Student: The target is an unannotated protein from Actinomycetota, possibly a single domain of it: MDDNGYLAITDRIKDMFIVGGFNAYPAEIENALLTHPSVAQVAVVGQPDDRLGEVGHAFVVLRTEQTVSEQELIEWSRQCMANYKVPRHVTFVDLLPLNASGKVLKYELRARTLG

The starting nanobody, numbered sequentially along its chain, is: QVQLVESGGGMVQPGGSLRLSCAASGFTISSYSMSWVRRAPGKGPEWVSTIATIGGRTDYADSVKGRFTISRDNAKNTLYLQMNSLKPEDTALYYCAKEDYDGPDLFDYWGQGTQVTVSS

Predicted complex (target, then binder):
Amino acid sequence: MDDNGYLAITDRIKDMFIVGGFNAYPAEIENALLTHPSVAQVAVVGQPDDRLGEVGHAFVVLRTEQTVSEQELIEWSRQCMANYKVPRHVTFVDLLPLNASGKVLKYELRARTLG
Amino acid sequence: QVQLVESGGGMVQPGGSLRLSCAASGFTISSYSMSWVRRAPGKGPEWVSTIATIGGRTDYADSVKGRFTISRDNAKNTLYLQMNSLKPEDTALYYCAKEDYDGPDLFDYWGQGTQVTVSS
């Protein structure tokens, strides 16, 4: 793999988490969740889990005047992605935390899953 | 008793095709999400594809998108994986697996696997 391929792999690995031995890539899960008509923005992080090592936690900004419950979104996800990719937790937020460049601060989101 | 029996593996040249079958007994295959998982020599398990329950969708690993197609035949209670444009990297033992809908484990039943070997 050339230097460009190495850099792309490194960025994917930085966000990757492991669910029951399977590599979960947040961008894949985020792209799937963005197809839900109520979802405006989403960020996915891994969260510790006693049985699976990690599970996905989705932080979701809903479109204006839309409602969907955590359980409805999880059930919807089961119909469009493999079980290991389905977030086990969903938190609805008004906005995602961003740095000055507009990039989601996933370390802040991961900290919220711990407590 | 739940059983999953894979068949249809074999040796094939790069660019070839195979269709894997997974005969299910002891449960109705359309009531659960079903997956294909493969394990190459010396490597951990790699998810390949999932077909969701009735009204659901198919999902594929990036490495197989456009080449593999998961399907099922409810009358035969059988899951399939059509594998086209096979590459040496697809060489692995292929398992079908029943997803555990209630959640503590990812899969609750596995078959014994069927070997796929892609070499010139």

Tutor: All the structures and binding effects discussed here are computed predictions rather than measurements.

Student: The first step is G55S, in the binder's CDR2. How does it fare?

Tutor: It ranks worse than the starting design, which remains the parent, meaning the best design so far. G55 has no steady contact with the target. Serine hydrogen-bonds to both the backbone and side chain of target Q79, but binder T53 loses its own bond to Q79. The exchange may be a poor one, or the loop may need glycine's flexibility.

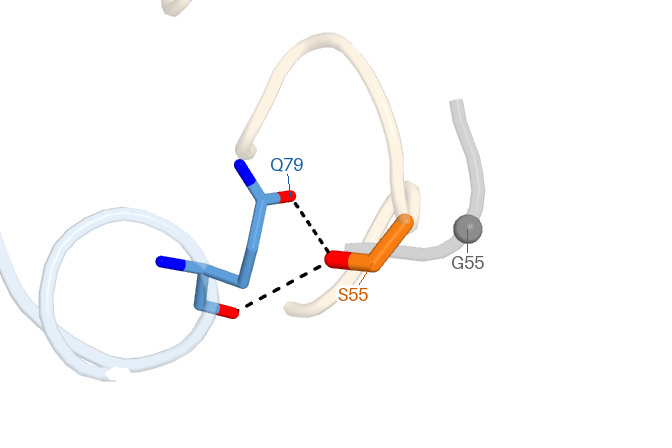
G55S beside target Q79, with the old side chain in gray, the new one in orange and the target in blue. In every panel, a dashed line is a polar contact in that particular model; a bond that most other predictions lack is treated as absent in the text.

Student: What about E99D/L106I, in CDR3?

Tutor: That pair ranks about the same, so it is not kept. Binder E99 rests against target N83 and hydrogen-bonds to its backbone; aspartate does both and bonds further to N83. Binder L106 nestles among target V19, F22, L52, N83 and Y84, its backbone bonding to N83, whereas isoleucine keeps only V19, L52 and Y84. The bond from binder T53 to target Q79 also goes. Gains and losses may cancel.

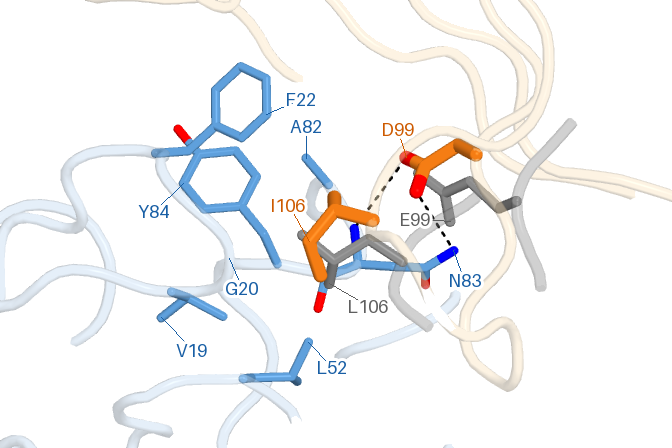
E99D/L106I with target V19, F22, L52, N83 and Y84.

Student: And S33P, in CDR1?

Tutor: The ranking is essentially unchanged, and the parent stays. Serine only grazes target R78, and proline makes no lasting contact, so there seems to be little at stake in this swap.

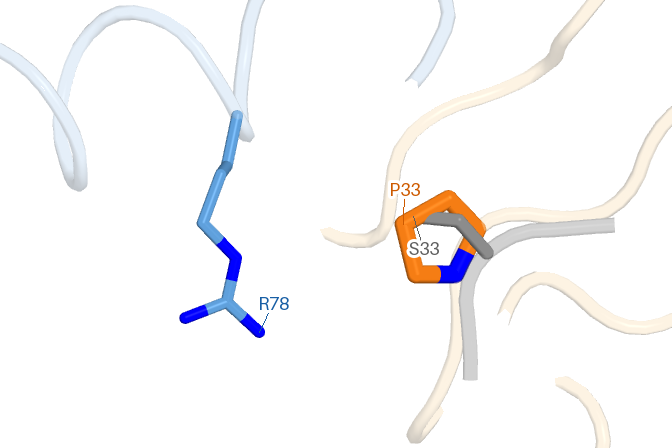
S33P near target R78.

Student: What happens with S33W/L106S?

Tutor: It ranks far worse, and the binder can no longer be placed reliably on the target. A small polar serine would give up leucine's hydrophobic fit against target V19, F22, L52 and Y84, while a bulky tryptophan might crowd the area near target R78. Either change could be responsible.

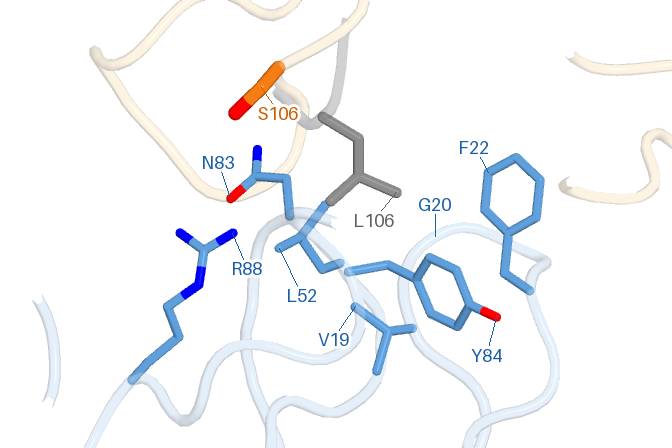
L106S laid onto the parent's pose, among target V19, F22, L52, N83 and Y84.

Student: How does D59Y/E99L compare with the parent?

Tutor: Far worse, again without a dependable model of the complex. In the parent, D59 of CDR2 lies against target M81, hydrogen-bonds to the backbone of A82 and forms a salt bridge with K85. Tyrosine lacks the charge for that bridge, and a leucine side chain cannot replace E99's bond to target N83. Both losses are plausible causes, and this step cannot separate them.

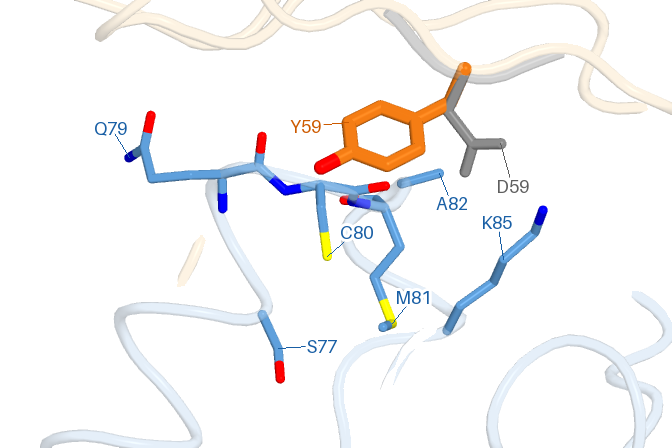
D59Y laid onto the parent's pose, near target M81, A82 and K85.

Student: What does L106Q do on its own?

Tutor: This variant ranks far worse. Its placement is too uncertain to read new contacts from, but the single change shows that position 106 matters. Glutamine is roughly as large as leucine, yet its amide needs hydrogen-bond partners when buried. The largely nonpolar patch of target V19, F22, L52 and Y84 probably offers too few.

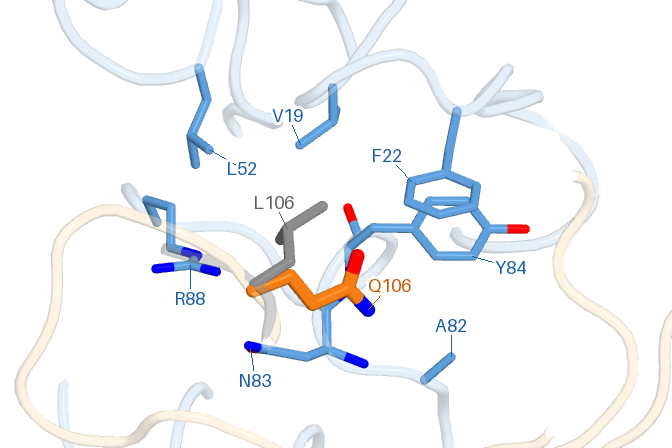
L106Q overlaid on the parent's pose, with target V19, F22, L52, N83 and Y84.

Student: And P104T, in the same loop?

Tutor: Threonine ranks worse. Binder P104 leans on target R51 and hydrogen-bonds to it through the backbone. Threonine still leans there, but the bond is gone. Proline's ring restricts the backbone, so it may help hold this part of CDR3 in a useful shape.

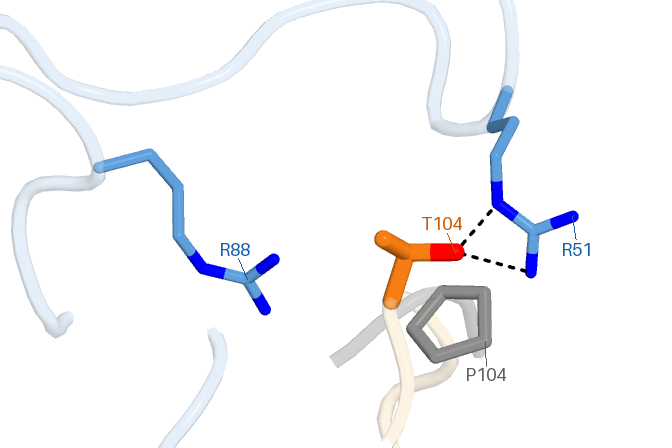
P104T with target R51 and R88.

Student: How does G56S/P104L turn out?

Tutor: It ranks about level with the parent and is not carried forward. Binder position 56 makes no steady contact as either glycine or serine. Leucine at 104 loses the backbone bond to target R51 and only brushes target R51 and L52. Losing that bond therefore does not always lower the rank, and the contacts do not explain why this pair does better than P104T.

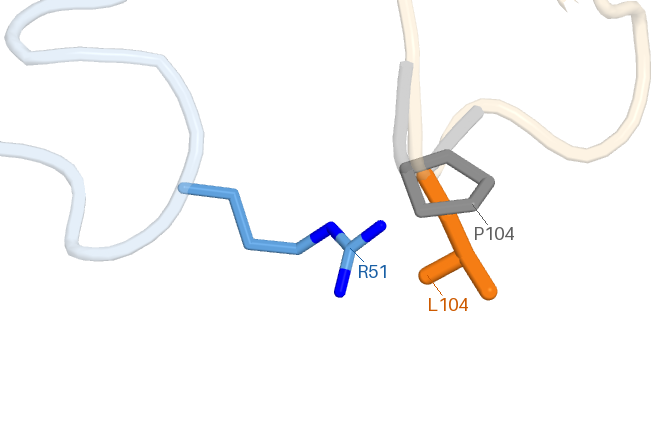
P104L beside target R51.

Student: Back in CDR2, what comes of A52G/T53V?

Tutor: The design ranks worse. Binder A52 sits against target Q79 and T53 hydrogen-bonds to it, but neither replacement keeps a steady contact. Glycine removes a methyl group, and valine has threonine's shape without its hydroxyl. The loop probably loses some hold on this target helix, though the share due to each change is unknown.

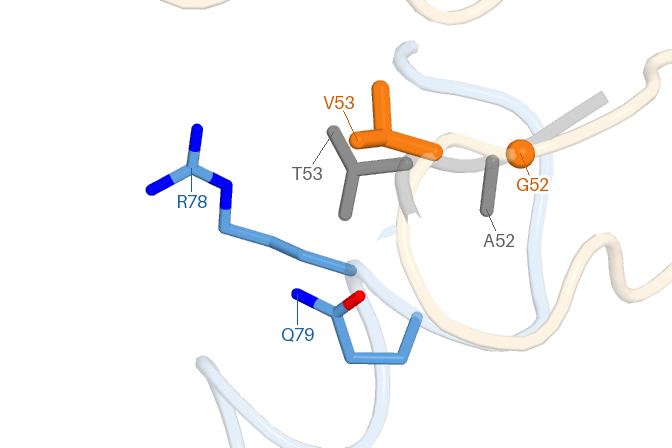
A52G/T53V next to target R78 and Q79.

Student: What is the result for E99S?

Tutor: It ranks far worse, with no trustworthy bound arrangement. Glutamate reaches from CDR3 to the backbone of target N83. Serine can form hydrogen bonds too, but it is shorter and uncharged, so being polar is apparently not enough here.

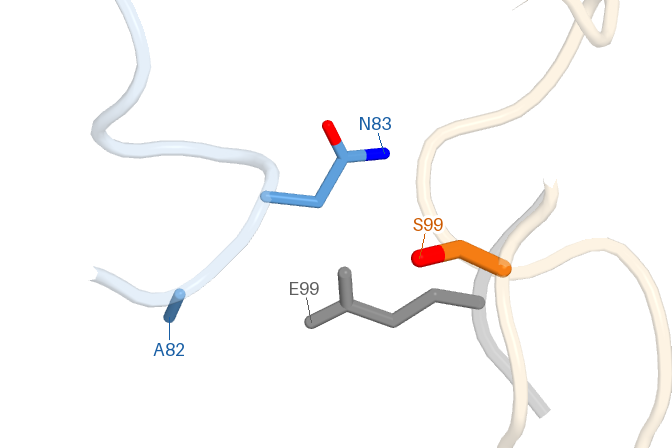
E99S with target A82 and N83.

Student: And for G103R?

Tutor: Arginine ranks far worse, and where the binder sits becomes unclear. The backbone of binder G103 hydrogen-bonds to target R51 in the parent. The change brings a long, positive side chain toward target R51 and R88, both positive themselves. Repulsion, crowding or the loss of a turn that needs glycine could each account for it.

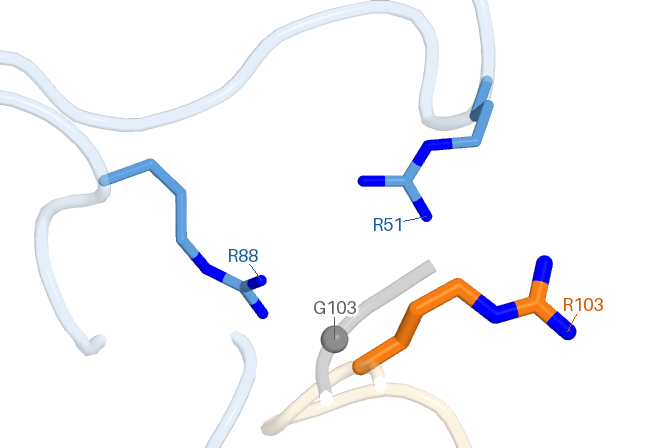
G103R laid onto the parent's pose, near target R51 and R88.

Student: Where does E99Y rank?

Tutor: Far worse than the parent, and no convincing complex emerges. Tyrosine has ample length and a hydroxyl, but its rigid, neutral ring is probably a poor substitute for the flexible, charged side chain that meets the backbone of target N83.

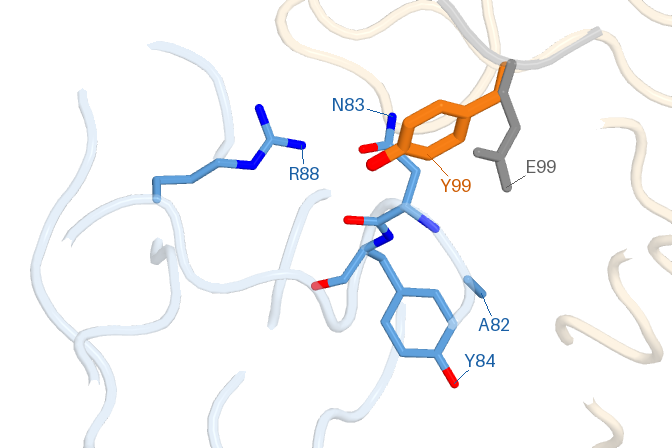
E99Y overlaid on the parent's pose, with target A82, N83, Y84 and R88.

Student: What about E99G?

Tutor: That also ranks far worse, with the binder's position unresolved. Glycine leaves no side chain to reach target N83. Serine, tyrosine and glycine each fare badly alone, as does leucine within a pair, while the pair containing aspartate holds level. The simplest inference is that binder position 99 needs a carboxylate.

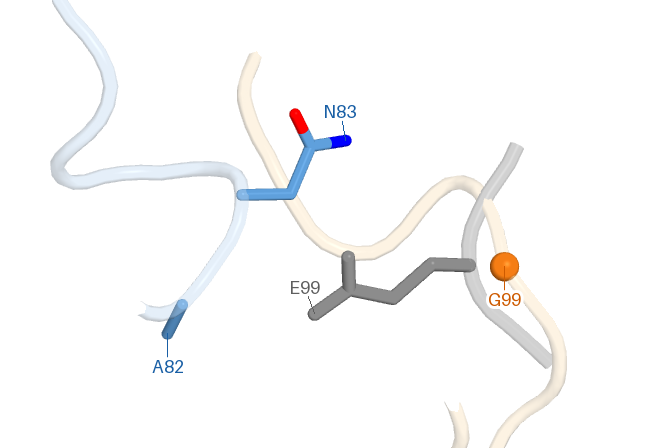
E99G beside target A82 and N83.

Student: How does P104N/D105Y do?

Tutor: The pair ranks worse, so the starting design is still the parent. Binder D105 only skims target R51, whereas tyrosine lies against it and forms a hydrogen bond. Asparagine at 104, however, gives up proline's backbone bond and most of its contact with R51. The new contact may not make up for losing proline's rigidity, or for removing a negative charge near an arginine.

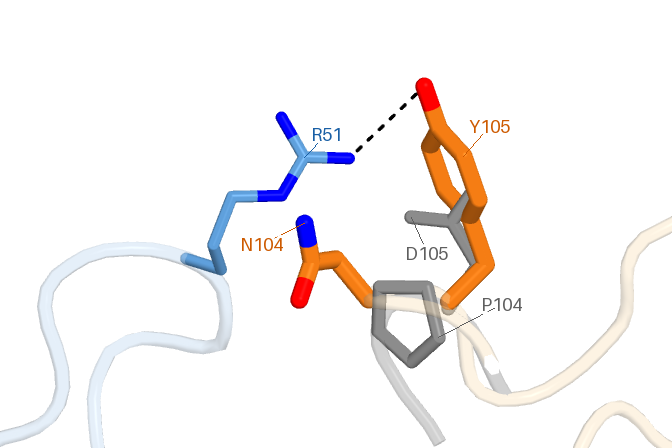
P104N/D105Y around target R51.

Student: What does D100N do?

Tutor: It ranks better and becomes the new parent. D100, in CDR3, has only a faint contact with target N83, while N100 hydrogen-bonds to it through the binder's backbone. Asparagine keeps aspartate's size but drops the charge. Since its side chain does not make the new bond, the benefit may be indirect, through how the loop settles.

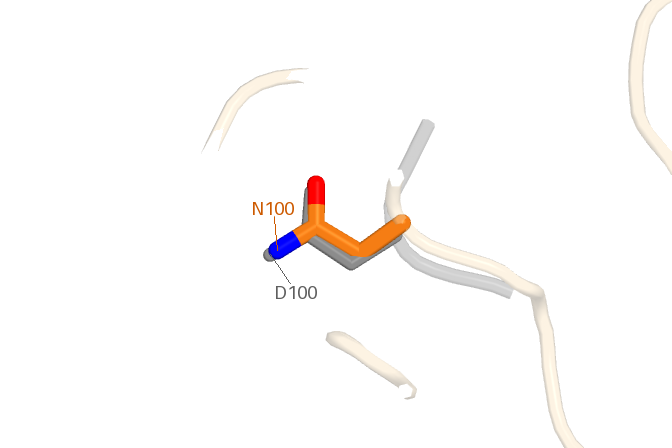
D100N, with no target residue close enough to be drawn.

Student: On that parent, how does A52L fare?

Tutor: Leucine ranks better and is kept along with N100. Alanine at this CDR2 position touches target Q79, while the longer leucine reaches C80 and M81. Binder R57 also gains a hydrogen bond to the backbone of target Q79, although binder D59 no longer rests on M81. A larger hydrophobic side chain probably suits those sulfur-containing target residues, which is consistent with the poorer result of the pair containing A52G.

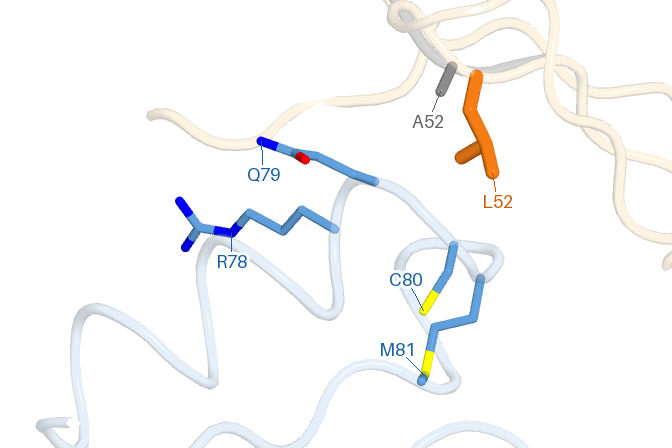
A52L with target R78, Q79, C80 and M81.

Student: And what happens with N100D/Y101W?

Tutor: It ranks better, and both changes are carried forward. In the parent, Y101 of CDR3 lies against target R78 and N83. Tryptophan spreads across target I74, R78, V86 and R88, and its backbone hydrogen-bonds to R88. Its broad ring suits both aliphatic side chains and the long arms of arginines.

Meanwhile, position 100 returns to aspartate and loses its backbone bond to target N83. Binder P104 stops packing against target R51, and a salt bridge that the parent makes between binder D105 and R51 disappears. Tryptophan is the likely source of the gain, since the other change undoes an earlier improvement, but it is never tried alone.

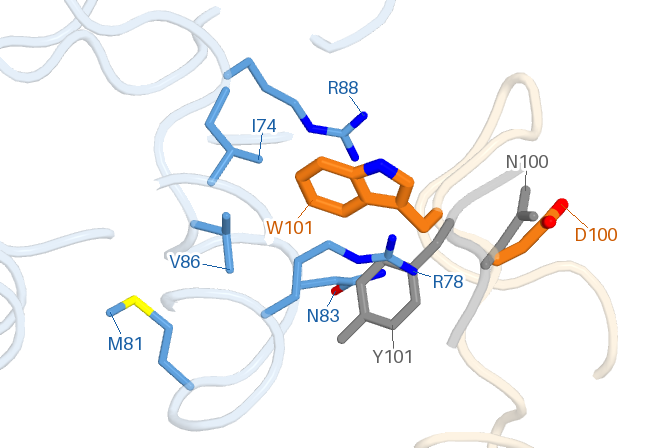
N100D/Y101W with target I74, R78, N83, V86 and R88.

Student: Which design comes out best overall?

Tutor: The one from that step, which differs from the start only by A52L/Y101W. It ranks far better than the starting nanobody, and its interface is predicted with confidence. Its sequence is: QVQLVESGGGMVQPGGSLRLSCAASGFTISSYSMSWVRRAPGKGPEWVSTILTIGGRTDYADSVKGRFTISRDNAKNTLYLQMNSLKPEDTALYYCAKEDWDGPDLFDYWGQGTQVTVSS

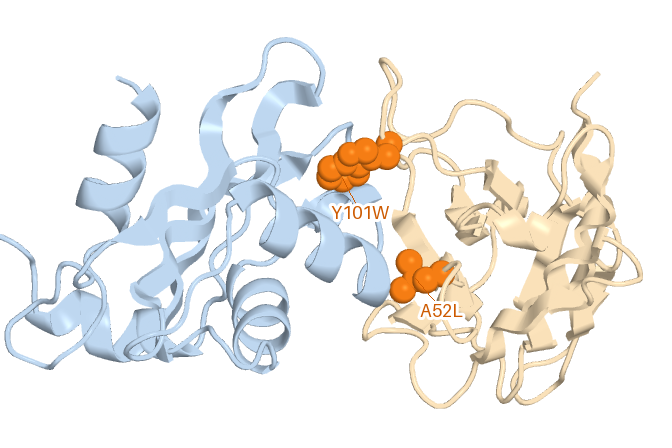
The whole final complex, with the target in pale blue, the binder in pale orange and the side chains of A52L/Y101W as orange spheres.

Student: So what does this target want from a binder?

Tutor: The predictions favor two anchors in CDR3: an acidic side chain at 99 to meet the backbone of target N83, and a branched hydrophobic one at 106 for the patch around target V19, F22, L52 and Y84. Binder V37, P45, W47 and F107 also surround target F22, though no step tests them.

Beyond that core, they favor more nonpolar coverage. Leucine at binder position 52 reaches target C80 and M81, and tryptophan at 101 probably helps by covering target I74, R78, V86 and R88. Binder G103 is worth keeping near target R51, and, on less certain evidence, so are P104 and the salt bridge from binder D59 to target K85.

They argue against neutral residues at 99, polar ones at 106, arginine at 103, and stripping CDR2 of its contacts around target Q79. An added hydrogen bond is not enough reason to expect tighter binding: both G55S and P104N/D105Y make new bonds while losing an existing one, and both rank worse.